# Side-chain replacements in a nanobody against a Microcystis serralysin-type domain

The target was a peptidase M10 serralysin C-terminal domain-containing protein from Microcystis, possibly a single domain of it, and the binder was a 121-residue nanobody.

Target sequence: MGTDIFIFQFSQSTSAALDQVTDFAIGTDKIDLLSQAGAAINAPVAFTRATDSTTTNINTIVANVFTDANGATAGNQALGINSAVLVRDNSSSTYLIINDGTAGFQSANDLVINLTGLTGTLPALGPIAVNSFFV

Starting nanobody: EVQLVESGGGVVQPGGSLRLSCAASGFTFSSYSMSWVRQAPGKGPEWVSSIRDGGGRALYADSVKGRFTISRDNSKNTLYLQMNSLRPEDTALYYCARDVVRGYRLYYDYSSQGTLVTVSS

The two are predicted to dock like this:
Amino acid sequence: MGTDIFIFQFSQSTSAALDQVTDFAIGTDKIDLLSQAGAAINAPVAFTRATDSTTTNINTIVANVFTDANGATAGNQALGINSAVLVRDNSSSTYLIINDGTAGFQSANDLVINLTGLTGTLPALGPIAVNSFFV
Amino acid sequence: EVQLVESGGGVVQPGGSLRLSCAASGFTFSSYSMSWVRQAPGKGPEWVSSIRDGGGRALYADSVKGRFTISRDNSKNTLYLQMNSLRPEDTALYYCARDVVRGYRLYYDYSSQGTLVTVSS
Repeated sequence: MGTDIFIFQFSQSTSAALDQVTDFAIGTDKIDLLSQAGAAINAPVAFTRATDSTTTNINTIVANVFTDANGATAGNQALGINSAVLVRDNSSSTYLIINDGTAGFQSANDLVINLTGLTGTLPALGPIAVNSFFV
Repeated sequence: EVQLVESGGGVVQPGGSLRLSCAASGFTFSSYSMSWVRQAPGKGPEWVSSIRDGGGRALYADSVKGRFTISRDNSKNTLYLQMNSLRPEDTALYYCARDVVRGYRLYYDYSSQGTLVTVSS
């Protein structure tokens, strides 16, 4: 099976009702995003890896990455609208967090996916090429 | 009975164009996302392109982006792939498939037999 396409819709995997995808293959598999209403939307405009979290509490992790999404740059670089962040917790779980923000919505809970079990090389802290995960 | 029947394959020179068609029957075509998949000799299947049921969002593999265009005509129950600027590495058996999503992952529950595209000088 070559490239798998994963379909993620805002509001369907959140920090309150978190779903897991265990076999995402970095460099091979791709993500397609849907709006909360189910319409196709573009890939995120920015994608970064945040500094590894010091907790396993997903609500704390999400709040922290919304404050500082870029693990390679000193100071806080907030997660922008239509932007994604990859973060590891202190138990090596890996999460993908995506801020839609297109309806003025301010929520770390729009799309949070547990990608623990992914294969391939985890990207370095800081900017990630959007097309490495997204179509 | 679900049927997908493709056509339009052939031999072309590098830089040439082909248009593939896939005629669908036995299901409500307009309700399904559809994909093109290719399999080169000695390789596994490779996803090429997908298009949503309403024809709005088209997705492309990086290797074909900017050269291939997927489209659909729901009134004719037909899926298309316009293939431009063809390269030798595009040589493959091309088939169309009906998409289903399970566990956030896209699968193909029905596929056509395939039409051969050969790009060679």

Numbering runs sequentially along each chain, without an antibody scheme. All structures and binding effects were computed rather than measured, and they may be mistaken.

The site consisted mainly of strands and loops. Along the target strand from D4 to F8, binder Y104 and L106 formed backbone hydrogen bonds, while binder R105 reached the acidic target residues D4 and D23. In a second patch, binder R52, R57 and L59 gathered around target D32. Binder W47 lay against target T3, I5 and V135, and binder D62 formed a salt bridge with target K30.

Each variant was made from the running best, initially the starting nanobody.

## L106R and Y107H

Binder L106 rested on target I5 and paired with its backbone, whereas binder Y107 had no steady partner. With arginine and histidine in their places, the modelled interaction got weaker, and no reliable pose emerged. A charge may sit poorly against the nonpolar target I5, but the two replacements were not separated.

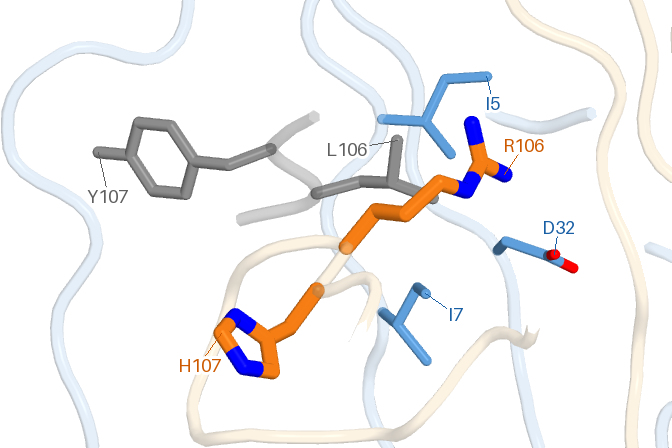
L106R and Y107H near target I5, I7 and D32, with old side chains in gray, new ones in orange and target residues in blue. The close-ups each come from a single predicted structure, whose polar contacts are dashed; the text follows the consensus of the predictions, so the two can differ.

## L59Y and Y104V

Binder L59, which touched target D32 and V135, became tyrosine. Valine replaced binder Y104, which packed against target F8, D19 and V21 and hydrogen-bonded to I7, Q12 and D19. The modelled interaction weakened, leaving the new contacts uncertain. Crowding at 59 or loss of the polar ring at 104 could have been responsible.

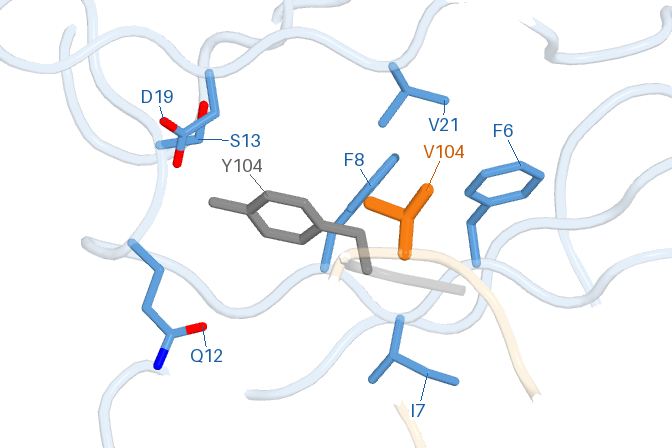
Y104V laid onto the earlier pose, with target F8, Q12, D19 and V21.

## R57F

Binder R57 formed a salt bridge with target D32, lay against A40 and hydrogen-bonded to the backbones of I41 and V135. Phenylalanine here gave a weaker modelled interaction and no dependable placement. The likely reason was that its ring can neither balance a carboxylate's charge nor donate hydrogen bonds.

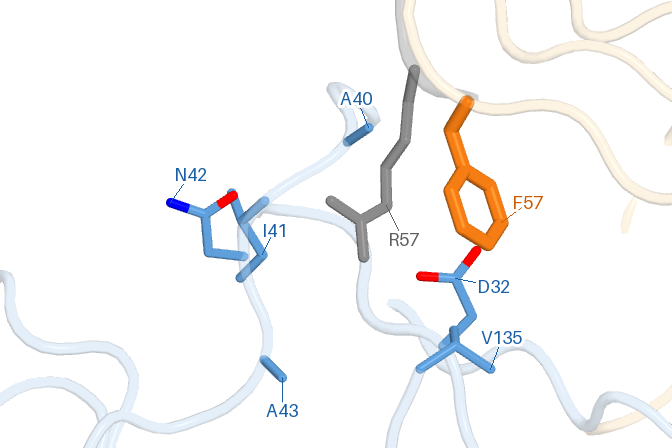
R57F beside target D32, A40, I41 and V135.

## R57I

Isoleucine replaced the same arginine between target D32 and the loop around A40. The modelled interaction became weaker, and the pose was unresolved. A short, branched hydrocarbon presumably left the arginine's polar partners unsatisfied.

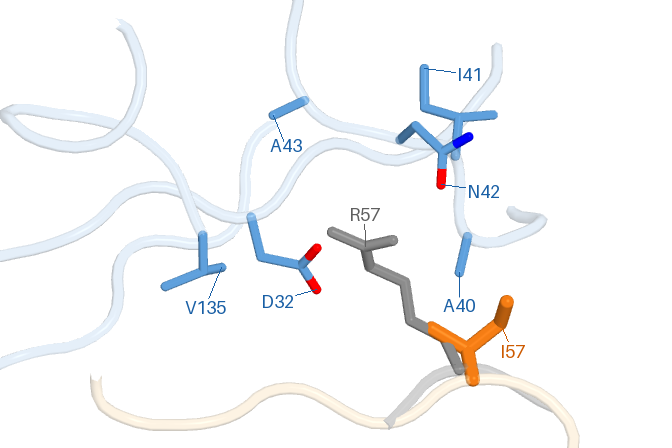
R57I superimposed on the earlier pose, with target D32, A40, I41 and V135.

## G103Y

Binder G103, which made no lasting contact with the target, became tyrosine. This weakened the modelled interaction. No trustworthy pose remained, and contacts did not explain the result. Glycine permits unusual backbone angles, which may have helped position neighbouring binder Y104.

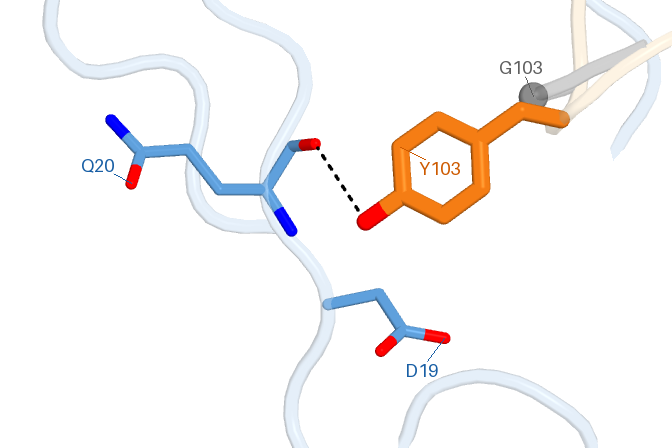
G103Y near target D19 and Q20.

## R57L and L106S

Leucine replaced binder R57, a partner of target D32, and serine replaced binder L106, which covered target I5. Together they made the modelled interaction weaker, with no clear binding geometry. The variant gave up both a charge and a nonpolar surface, and either loss might have mattered.

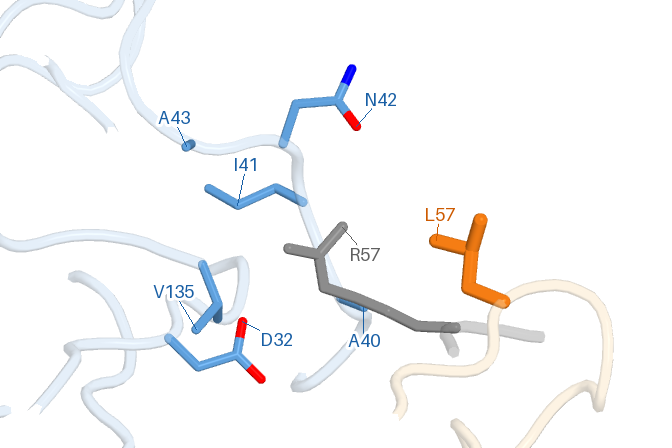
R57L with target D32, A40, I41 and V135.

## L59I

Binder L59, lying against target D32 and V135, was exchanged for its isomer isoleucine. The modelled interaction got stronger, and L59I was carried forward in the running best.

I59 touched the same target residues. Nearby, binder R52 gained contact with target A40 but lost its salt bridge to D32. Branching closer to the backbone may have improved the fit, although these contacts did not clearly account for the gain.

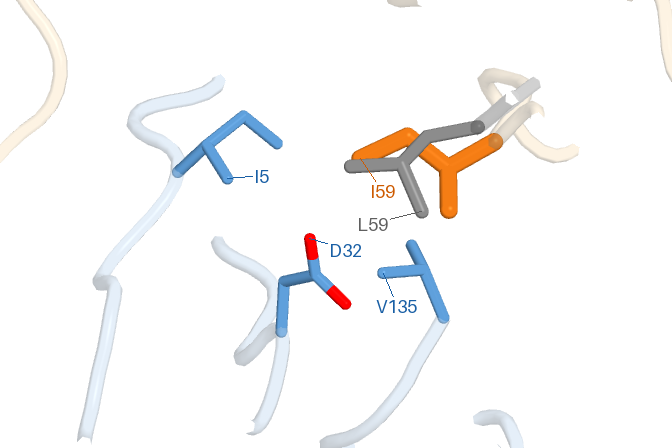
L59I among target I5, D32 and V135.

## R57L

In the new running best, binder R57 kept its earlier partners and also packed against target I41 and hydrogen-bonded to N42. When it alone became leucine, the modelled interaction got far weaker. The binder could not be placed reliably, suggesting that hydrophobic bulk was no substitute for charge and hydrogen bonding.

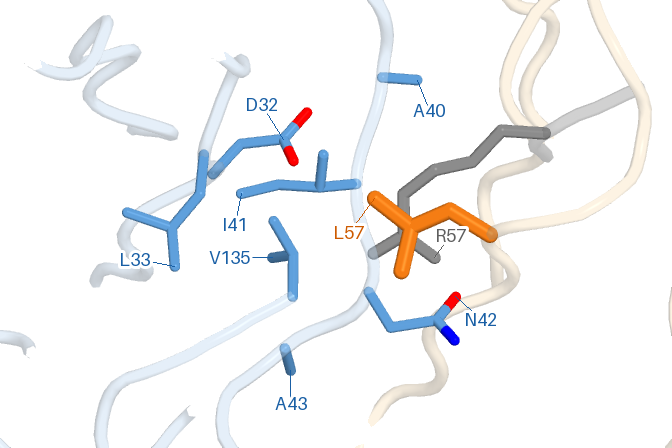
R57L beside target D32, A40, I41, N42 and V135.

## R57G

Glycine removed the binder side chain that linked target D32, the A40 loop and V135. A much weaker modelled interaction followed, without a settled pose. Since glycine could hardly crowd the site, lost contacts or added flexibility were likelier causes.

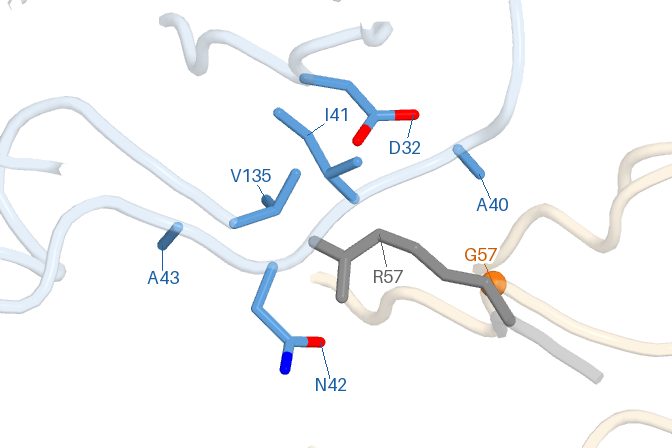
R57G laid onto the earlier pose, with target D32, A40, I41 and V135.

## I59G

Binder I59, in contact with target D32 and V135, was reduced to glycine. The modelled interaction weakened greatly, and the geometry became uncertain. The hydrocarbon side chain had probably supplied useful packing, especially against the target valine.

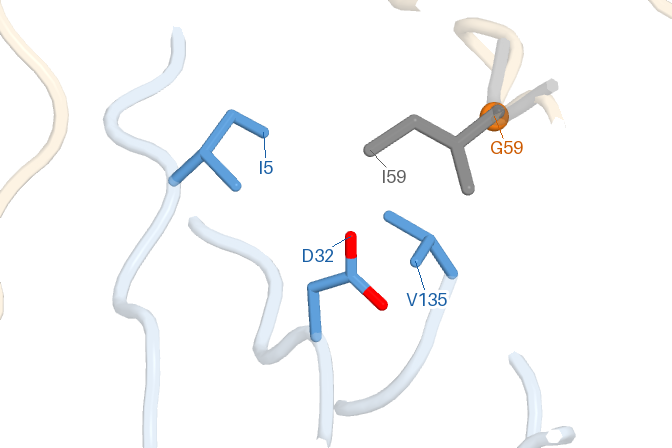
I59G near target I5, D32 and V135.

## R57Y and I59H

Binder R57 and I59, which both contacted target D32 and V135, became tyrosine and histidine. The result was a far weaker modelled interaction with no convincing pose. Both rings can form hydrogen bonds, but they may have matched neither the flexible cation nor the compact hydrocarbon they replaced.

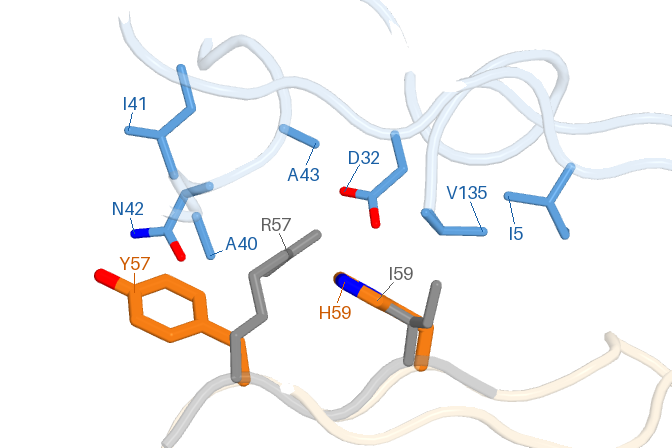
R57Y and I59H with target I5, D32, A40 and V135.

## Y104T and R105Y

Threonine replaced binder Y104, which lay against target F8 and D19. Tyrosine replaced binder R105, which touched target F6 and formed salt bridges with D4 and D23. The modelled interaction became much weaker, and new contacts could not be assigned. Losing the ring at 104, the charge at 105 or both may have loosened the hold on the target strand.

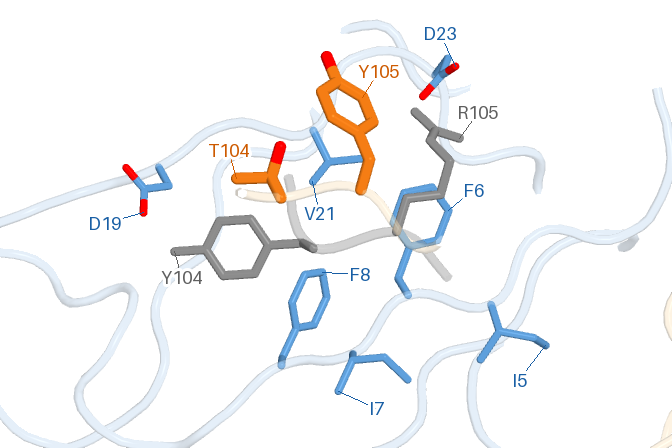
Y104T and R105Y overlaid on the earlier pose, with target F6, F8, D19 and D23.

## R105S

Here binder R105, the partner of target D4, F6 and D23, was replaced on its own. Serine left the modelled interaction far weaker and the pose undefined. This isolated the arginine's importance, which probably lay in carrying a positive charge out to the target aspartates.

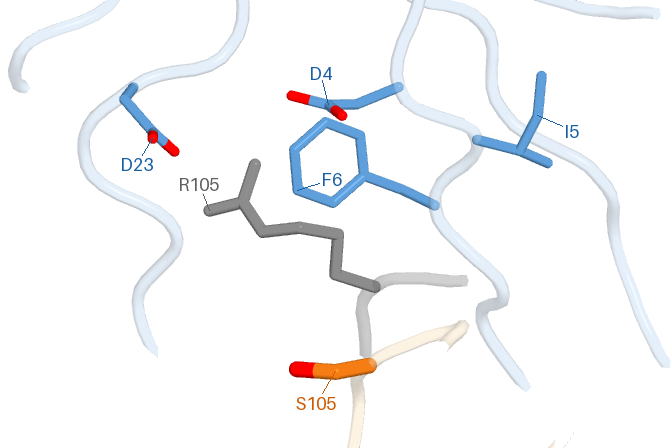
R105S laid onto the earlier pose, with target D4, I5, F6 and D23.

## V101R and Y108L

Binder V101 rested against target I7, while binder Y108 had no consistent target contact. Changing them to arginine and leucine sharply weakened the modelled interaction, and no firm placement was found. A charge beside target I7 may have been unfavorable, or Y108 may have supported the binder's own loop.

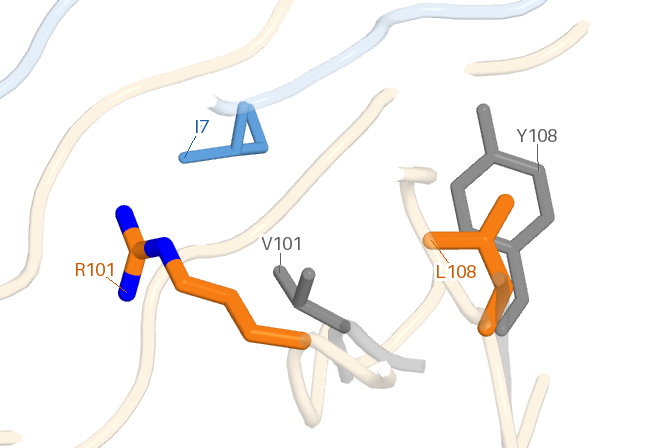
V101R and Y108L superimposed on the earlier pose, with target I7.

## Y104H

Histidine replaced binder Y104, which in the running best packed against target F8 and D19 and hydrogen-bonded to D19 and the backbones of I7 and Q12. The modelled interaction grew stronger, so Y104H joined L59I in the running best.

H104 kept the contacts with target I7, F8 and D19, gave up the bond to Q12 and added one to the I7 backbone. Binder R105 stopped packing against target D4 but kept the salt bridge. The smaller ring plausibly preserved flat packing while placing its nitrogens near suitable partners.

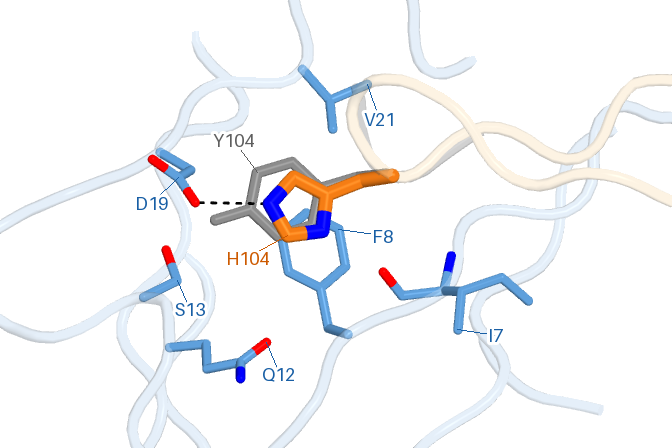
Y104H among target I7, F8, Q12 and D19.

## H104S and R105N

Binder H104, which engaged target I7, F8 and D19, became serine, and binder R105, paired with target D4 and D23, became asparagine. The modelled interaction got far weaker, with no interpretable pose. Small polar groups apparently could not stand in for a ring and a long cation, although each one's share was unknown.

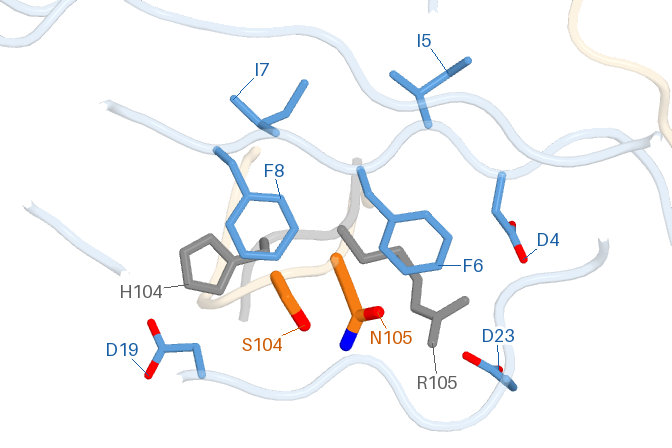
H104S and R105N overlaid on the earlier pose, with target D4, F8, D19 and D23.

## H104M

Methionine took the place of binder H104 beside target I7, F8 and D19. This made the modelled interaction much weaker and left the binder's position in doubt. Methionine offers similar bulk, so the loss pointed to what histidine and tyrosine share: a flat ring and a side-chain hydrogen-bond donor.

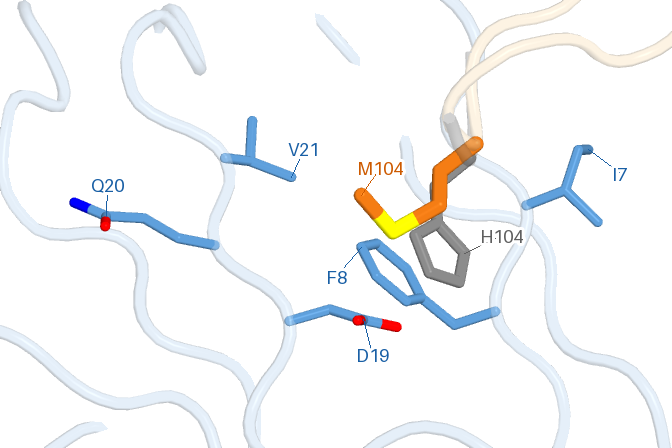
H104M near target I7, F8, D19 and V21.

## R52K and R57K

In the running best, binder R52 had regained its salt bridge to target D32 and still touched A40. Binder R57 shared those partners, packed against target I41 and hydrogen-bonded to the I41 and V135 backbones. With both arginines replaced by lysine, the modelled interaction strengthened, and this variant became the running best.

The lysines kept all these contacts, which therefore did not explain the gain. Their smaller charged tips may have fitted more easily around one aspartate, but neither replacement could be credited alone.

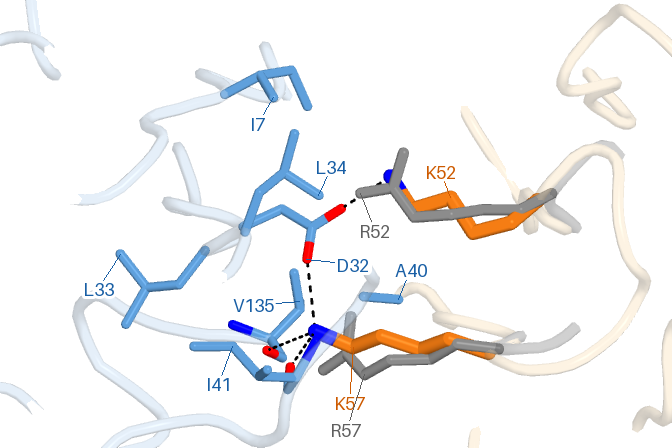
R52K and R57K with target D32, A40, I41 and V135.

## The resulting design

The best design overall carried R52K, R57K, L59I and Y104H. Its modelled interaction was far stronger than that of the starting nanobody, and its interface was predicted with moderate confidence.

Final sequence: EVQLVESGGGVVQPGGSLRLSCAASGFTFSSYSMSWVRQAPGKGPEWVSSIKDGGGKAIYADSVKGRFTISRDNSKNTLYLQMNSLRPEDTALYYCARDVVRGHRLYYDYSSQGTLVTVSS

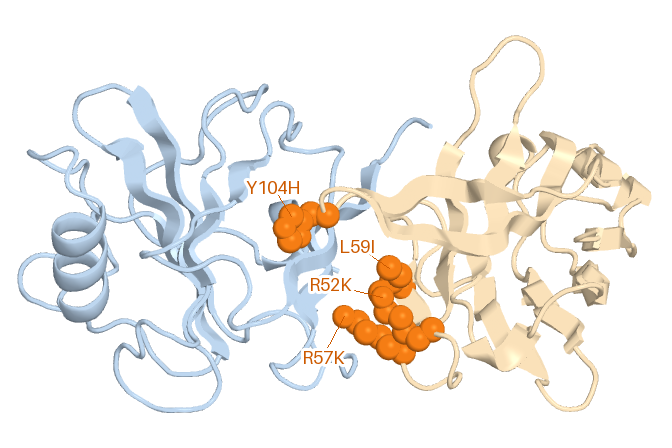
The final complex, with the target in pale blue, the binder in pale orange and the side chains changed by R52K, R57K, L59I and Y104H as orange spheres.

## What the predictions favored

Around target D32, the predictions favored long, positively charged side chains at binder positions 52 and 57, with paired lysines preferred to paired arginines. Beside target V135, they favored a branched hydrocarbon at binder 59, where isoleucine outperformed leucine.

Along the target strand, the preference was for a hydrogen-bonding ring at binder 104, best of all histidine, facing target F8 and D19, and for arginine at binder 105, facing target D4 and D23. Binder W47, V101 and L106 provided nonpolar cover for target I5 and I7, and binder D62 paired with target K30, although none of these was tested singly.

The clearest replacements to avoid, according to the predictions, were neutral residues at binder 57, glycine at 59, tyrosine at 103, methionine at 104 and serine at 105. Every predicted gain came from keeping a contact's chemical character while adjusting its shape.